# Changing a nanobody against Raineyella thioredoxin

The target is a thioredoxin from Raineyella, a member of a family of small redox proteins.

Target sequence: MENPTLDAVTDTTFAERVLAAEVPVLVDYWATWCSPCRQLDPILEELAVRYRDRVRFLRLDTDANAVTPDAQRVRGVPTVQIFVAGQEVRRFQGAKTKRELQDAVESVLA

The site combines a helical patch around target Ala15 and Leu19, the loop from Ala21 to Pro24, and two strands joined by a turn, spanning Val84 to Arg90. Target Ser107 and Val108 lie at its edge.

Starting nanobody: QVQLQESGGGLVQPGGSLRLSCAASGDISGITSMGWYRQAPGHQRELVAVKSKTGLIYYTESVKGRFTISRDNARKMVYLQMNSLKPEDTAVYYCNALLIRILPGLYDETDYWGQGTQVTVSS

Predicted complex (target, then binder):
């Protein structure tokens, strides 16, 4: 039985998997020490299943990948970005409700 | 490098229409998306519409249903058809092209901008 989890993205895969993606992409910036990040995990995992094939959900470990957070001006975790066609169209810092996140995802789905 | 040339701005009455054009030249093979931003006095430049080379499209909420972005790949053009214009649409509109170069262990992201074209919607 496959366990739905968010795929990882790294400094070396960010451009291909996020910036050059052919679907909208949600990126979750997290760290193991980040207690509020754990509140987002089940929400993002549920949304990833719901929007499978329409939106790519990725997460980036900010302790293991320093280049992308700096380049994207990510100043804290959790941070969520949504990209369309390489452009950041939404950014959230801190814990957000499922409704807020789902509304943001729906806004990028034409 | 990439050069962008905009045209089509002007003065129009509320409810009117304008079509903005942007011609791209130079080393355009690496462009992943083209689009339009706008900037009104006292405001930050905001994304209006973008279209990827594979056809993915985004519109900011305030223009959905009124504006249409399109591309003519043969002529290396991108267009913004703006219908049902409102005074709130008054701004300088900038063509944008995004180039992403993937390098070992990193990436290089470059935005190219046109000079801007004024759109004025007067009551």
């Amino acid at each position: 039985m496959e366990n739905p989890t968010l795929d990882a993205v790294t400094d070396t895969t960010f451009a291909e998997r996020v910036l050059a993606a052919e679907v909208p992409v949600l990126v979750d910036y997290w760290a193991t020490w980040c207690s509020p990040c754990r509140q987002l995990d089940p929400i993002l995992e549920e949304l990833a299943v719901r929007y499978r094939d329409r939106v790519r959900f990725l997460r980036l470990d900010t302790d293991a990948n320093a280049v992308t957070p700096d380049a994207q001006r990510v100043r804290g975790v959790p941070t969520v970005q949504i990209f369309v066609a390489g452009q950041e169209v939404r950014r959230f810092q801190g814990a957000k409700t499922k409704r807020e996140l789902q509304d943001a995802v729906e806004s990028v789905l034409a | 490098q990439v050069q962008l040339q905009e045209s089509g701005g002007g003065l129009v009455q509320p409810g009117g229409s304008l079509r903005l054009s942007c011609a791209a030249s130079g080393d355009i093979s690496g462009i992943t998306s083209m689009g339009w931003y706008r900037q009104a006095p006292g405001h930050q430049r905001e994304l209006v519409a973008v279209k990827s080379k594979t056809g993915l499209i985004y519109y900011t909420e305030s223009v959905k249903g009124r504006f249409t972005i399109s591309r003519d790949n043969a002529r290396k053009m991108v267009y913004l058809q703006m219908n049902s214009l409102k005074p709130e649409d008054t701004a300088v509109y900038y063509c944008n092209a995004l180039l992403i170069r993937i390098l070992p262990g990193l990436y290089d992201e470059t935005d190219y901008w046109g000079q801007g074209t004024q759109v004025t919607v007067s009551s």

Numbering is sequential along each chain, with no antibody scheme. All structures and binding effects here are computed, not measured. Each step changes the binder and is compared with the working design, the best so far.

## Step 1: Y58I

Binder Tyr58, in CDR2, rests against target Val84, Val89 and Val108. The predicted outcome of Y58I is a large loss. No reliable pose emerges, suggesting that a short, branched side chain cannot cover these valines as a ring does.

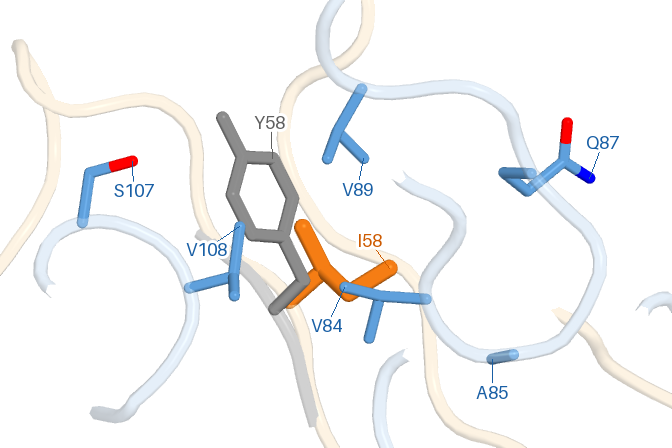
Y58I overlaid on the earlier pose near target Val84, Val89 and Val108, with the old side chain gray, the new one orange and target residues blue. Throughout, dashed lines are the polar contacts of just the one model drawn; the text follows the consensus of the predictions, so the two can differ.

## Step 2: S33Y

Binder Ser33, in CDR1, touches target Ala85 and hydrogen-bonds to its backbone. The S33Y variant is predicted to lose much of its affinity. Its placement is uncertain, and tyrosine is probably too large for so close an approach.

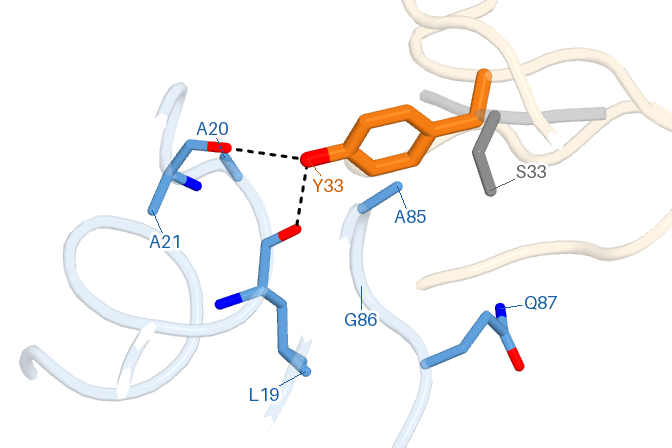
S33Y beside target Ala85, Gly86 and Gln87.

## Step 3: I102S

Binder Ile102, in CDR3, lies against target Ala15 and Glu16. In the prediction, I102S roughly matches the working design and is not kept. Serine makes no lasting contact, while binder Leu56 trades target Pro24 for Ala85. The isoleucine's contacts appear dispensable.

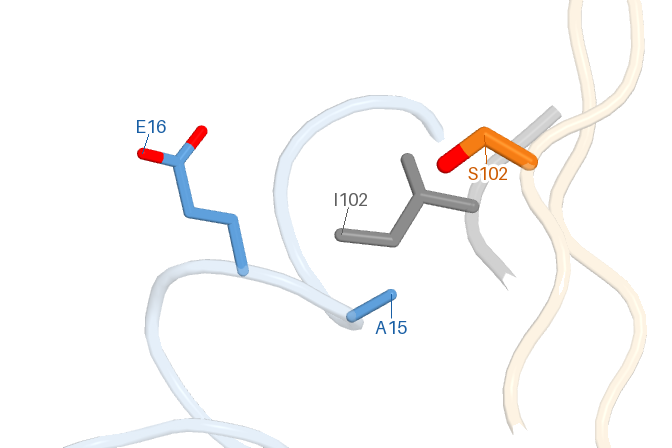
I102S near target Ala15 and Glu16.

## Step 4: Y58F

Y58F removes the hydroxyl from the binder ring covering target Val84, Val89 and Val108. The computed verdict is inconsequential, so tyrosine stays. Phenylalanine touches the same valines, which points to the ring as the useful part.

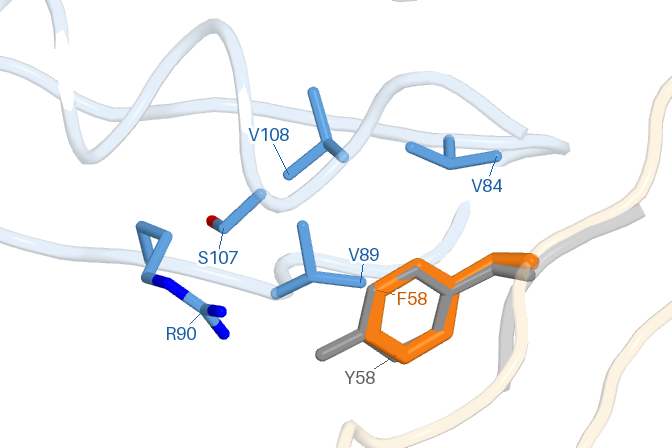
Y58F with target Val84, Val89 and Val108.

## Step 5: S52Y

Binder Ser52, in CDR2, sits against target Ala85. For S52Y, the modelled result is a large loss. The binder finds no convincing pose, likely because there is little room beside the turn.

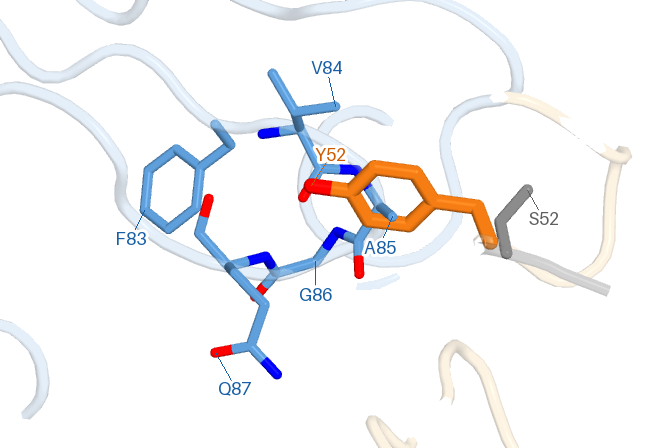
S52Y overlaid on the earlier pose near target Val84, Ala85 and Gly86.

## Step 6: I57Y

Binder Ile57, in CDR2, only grazes target Val84. The I57Y variant is expected to keep about the same affinity and is not adopted. Tyrosine reaches target Ala110, and binder Leu56 picks up Ala85. These additions may be too peripheral or too small to matter.

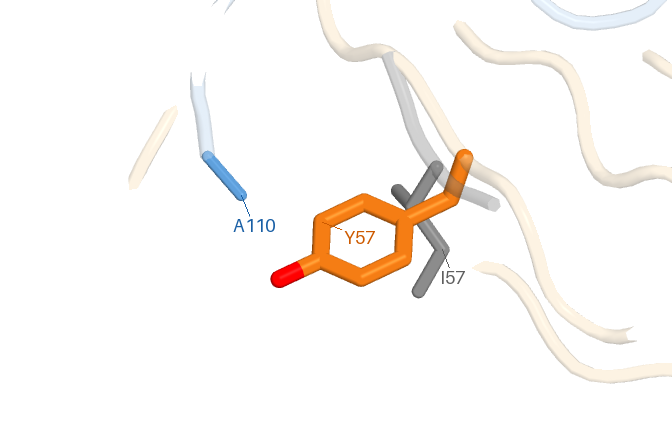
I57Y beside target Ala110.

## Step 7: S33M

S33M puts a flexible, nonpolar chain where binder Ser33 bonds to the target Ala85 backbone. Its predicted binding falls far short of the working design's, with no dependable pose. Flexibility apparently cannot make up for added bulk and a missing hydroxyl.

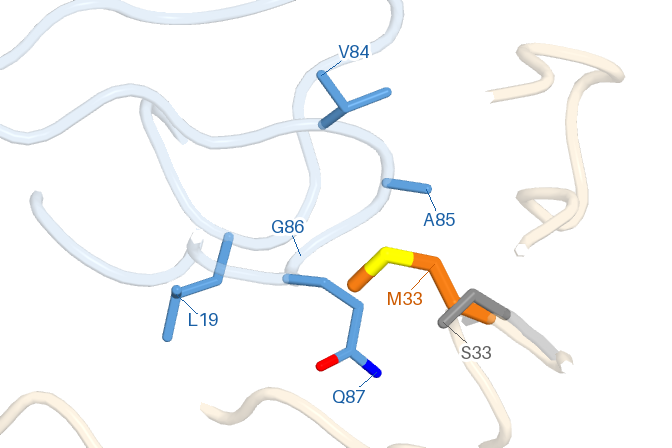
S33M overlaid on the earlier pose near target Ala85, Gly86 and Gln87.

## Step 8: V50Y

Binder Val50, in CDR2, contacts target Ala85 and Gln87. The model judges V50Y strongly detrimental and cannot place the binder with confidence. A large ring probably crowds the turn that valine fits against.

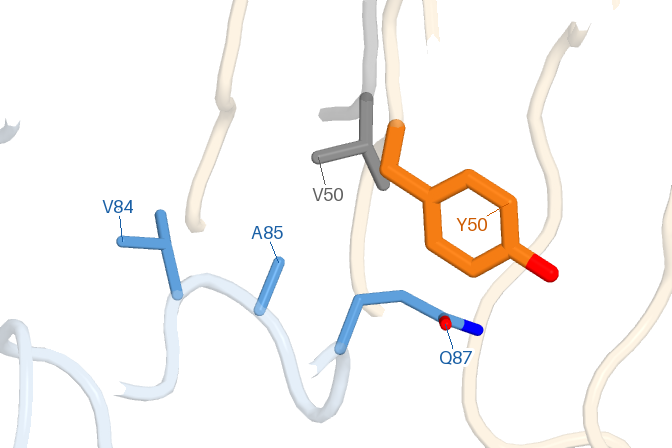
V50Y with target Val84, Ala85 and Gln87.

## Step 9: S33G

S33G removes the binder side chain that meets target Ala85. The predicted outcome is a loss, though smaller than with tyrosine or methionine. The pose is again uncertain. Glycine adds no bulk, so serine seems to contribute something itself, plausibly its hydrogen bond.

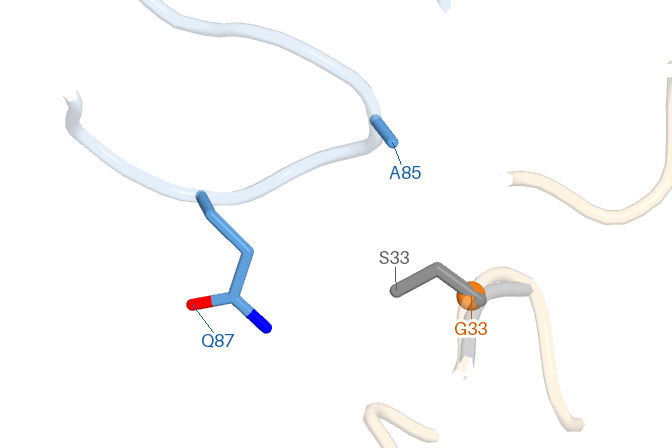
S33G near target Ala85 and Gln87.

## Step 10: I100F

Binder Ile100, in CDR3, leans on target Leu19. The I100F variant loses affinity in the prediction and has no well-defined pose. Both side chains are hydrophobic, so shape is the likelier problem.

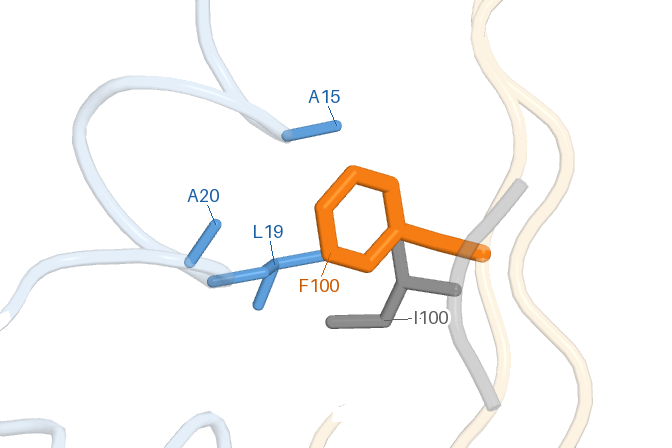
I100F with target Ala15, Leu19 and Ala20.

## Step 11: L56Q

Binder Leu56, in CDR2, touches target Val23, Pro24 and Val84. L56Q is predicted to outperform the working design and is carried forward.

Glutamine hydrogen-bonds to the backbone of target Ala21 and Ala85, and lies against Glu22, Val23, Val84 and Ala85. Nonpolar side chains make this spot look greasy, but its backbone offers polar partners. The amide probably helps by bridging the loop and the turn, which leucine cannot do through hydrogen bonds.

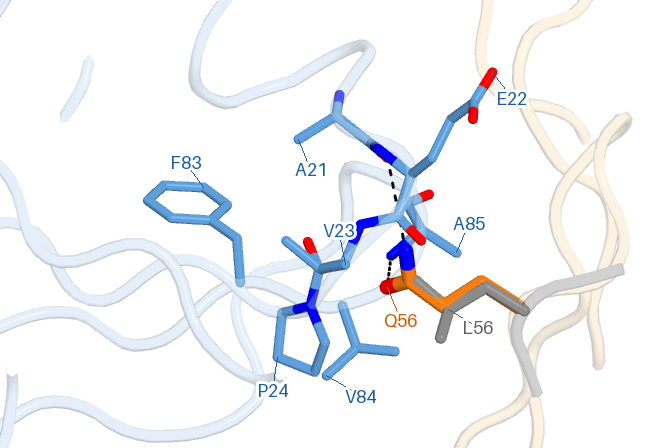
L56Q among target Ala21, Glu22, Val23, Val84 and Ala85.

## Step 12: Y58N

Binder Tyr58 still covers the three target valines and now also hydrogen-bonds to target Arg90. The computed verdict on Y58N is strongly detrimental, and no trustworthy pose results. Asparagine is small and polar, so this fits the idea that the position needs an aromatic face.

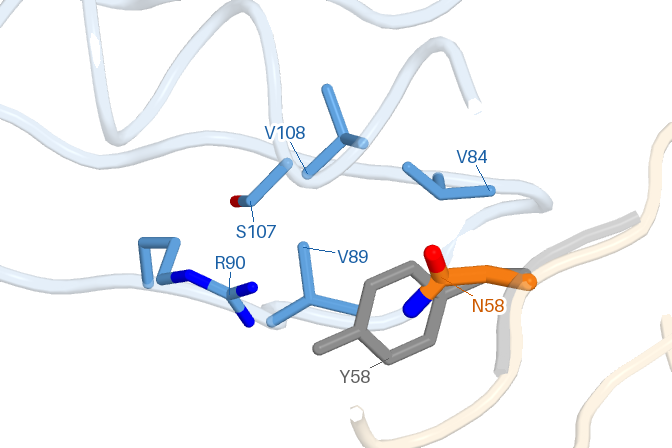
Y58N near target Val84, Val89, Arg90 and Val108.

## Step 13: E109H

Binder Glu109, in CDR3, only brushes target Leu19, Gln72 and Gly86. For E109H, the predicted outcome is a gain, and it joins the working design.

Histidine settles against target Leu19. Elsewhere, binder Tyr37 adds packing with target Gln87, binder Ile100 reaches target Ala20, and binder Tyr107 bonds to target Glu16. Binder Tyr58, Ile102 and Tyr107 lose touch with target Val108, Ala15 and Phe14, respectively. A mostly neutral ring likely suits leucine better than a carboxylate does, though the wider rearrangement may contribute.

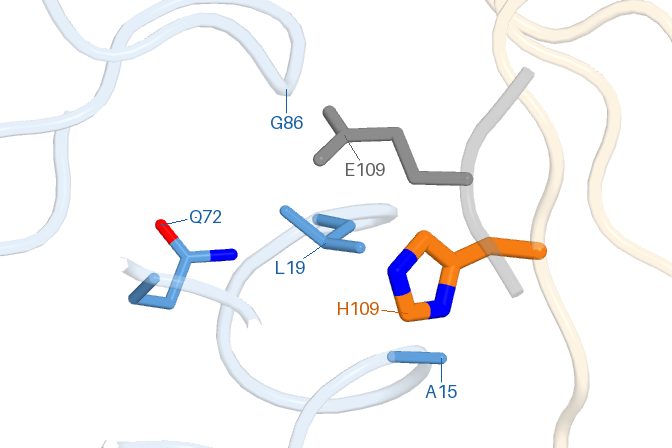
E109H with target Ala15, Leu19, Gln72 and Gly86.

## Step 14: Q56I

Binder Gln56 now bonds to the target Ala21 backbone and touches Glu22, Val23, Val84 and Ala85. The Q56I variant is expected to lose much of its affinity, and its pose is unresolved. Isoleucine gives up the amide. Since leucine did allow a pose here, branching close to the backbone may also hurt.

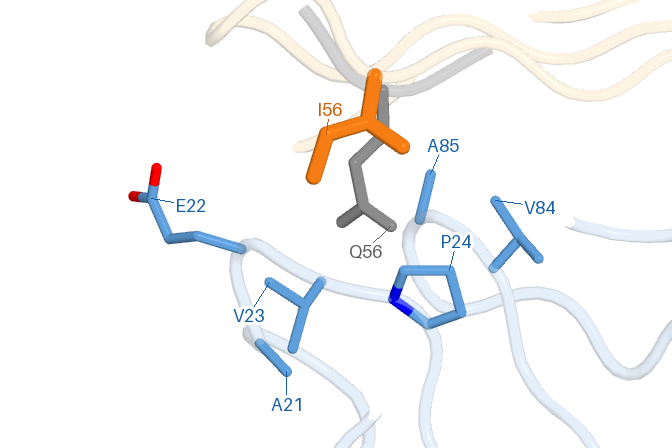
Q56I near target Ala21, Val23, Val84 and Ala85.

## Step 15: D111N

Binder Asp111, in CDR3, hydrogen-bonds to target Gln87. In the prediction, D111N outperforms the working design and is kept. The bond remains and no new contact appears, so the contacts do not explain the gain. A neutral amide may simply cost less to shield from water than a charge.

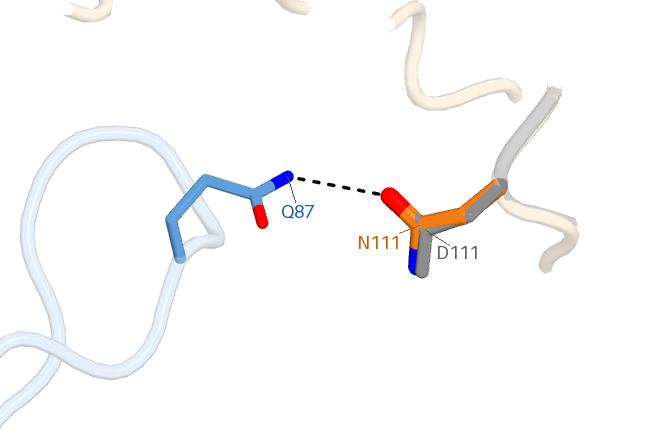
D111N beside target Gln87.

## Step 16: N96D

Binder Asn96, in CDR3, also hydrogen-bonds to target Gln87. The modelled verdict on N96D is strongly detrimental. Aspartate keeps that bond, but binder Asn111 loses its own. Together with the previous step, this suggests that the cluster around target Gln87 prefers neutral partners.

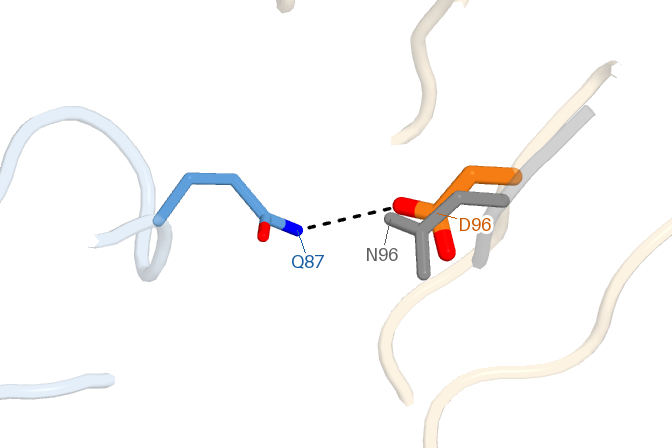
N96D beside target Gln87.

## Step 17: L106V

Binder Leu106, in CDR3, has no consistent contact with the target. The predicted outcome of L106V is a wash, so leucine stays. Valine touches target Thr12, but this contact at the rim seems to add little.

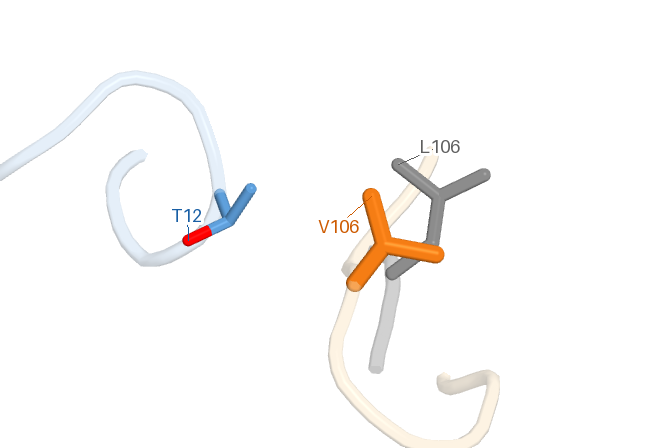
L106V near target Thr12.

## The final design

The best design carries L56Q, E109H and D111N. Its predicted binding is far better than the starting nanobody's, and its interface is modelled with confidence.

Final sequence: QVQLQESGGGLVQPGGSLRLSCAASGDISGITSMGWYRQAPGHQRELVAVKSKTGQIYYTESVKGRFTISRDNARKMVYLQMNSLKPEDTAVYYCNALLIRILPGLYDHTNYWGQGTQVTVSS

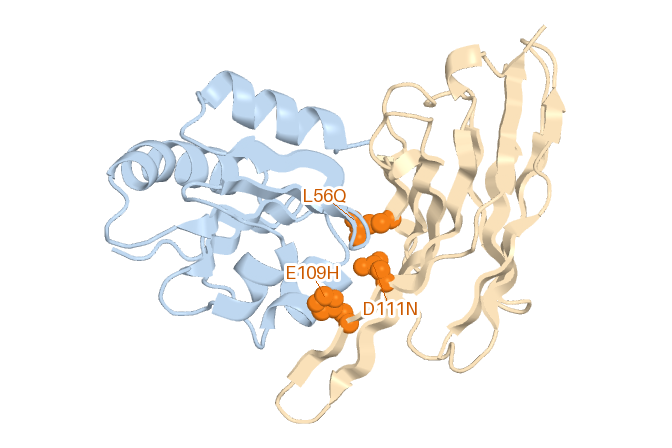
The final complex, with the target pale blue, the binder pale orange and side chains that differ from the start as orange spheres.

## What this target wants from a binder

The predictions favor a close fit around the target's Ala85 turn, with small side chains at binder Ser33, Val50 and Ser52. Bulk fares badly at all three, and serine also beats glycine at 33.

They favor glutamine at binder position 56, where it reaches target backbone, and an aromatic ring at 58 over target Val84 and Val89. Tyrosine and phenylalanine do equally well where compared. Around target Gln87, the preferred partners are the neutral binder Asn96 and Asn111, alongside framework Tyr37, which was never varied. Over target Leu19, binder Ile100 and His109 are favored.

By these predictions, avoid acids at binder positions 96, 109 and 111, isoleucine at 56, isoleucine or asparagine at 58, and phenylalanine at 100. The changes tried at 57, 102 and 106 make little computed difference, so an extra contact at the rim is not enough to expect tighter binding.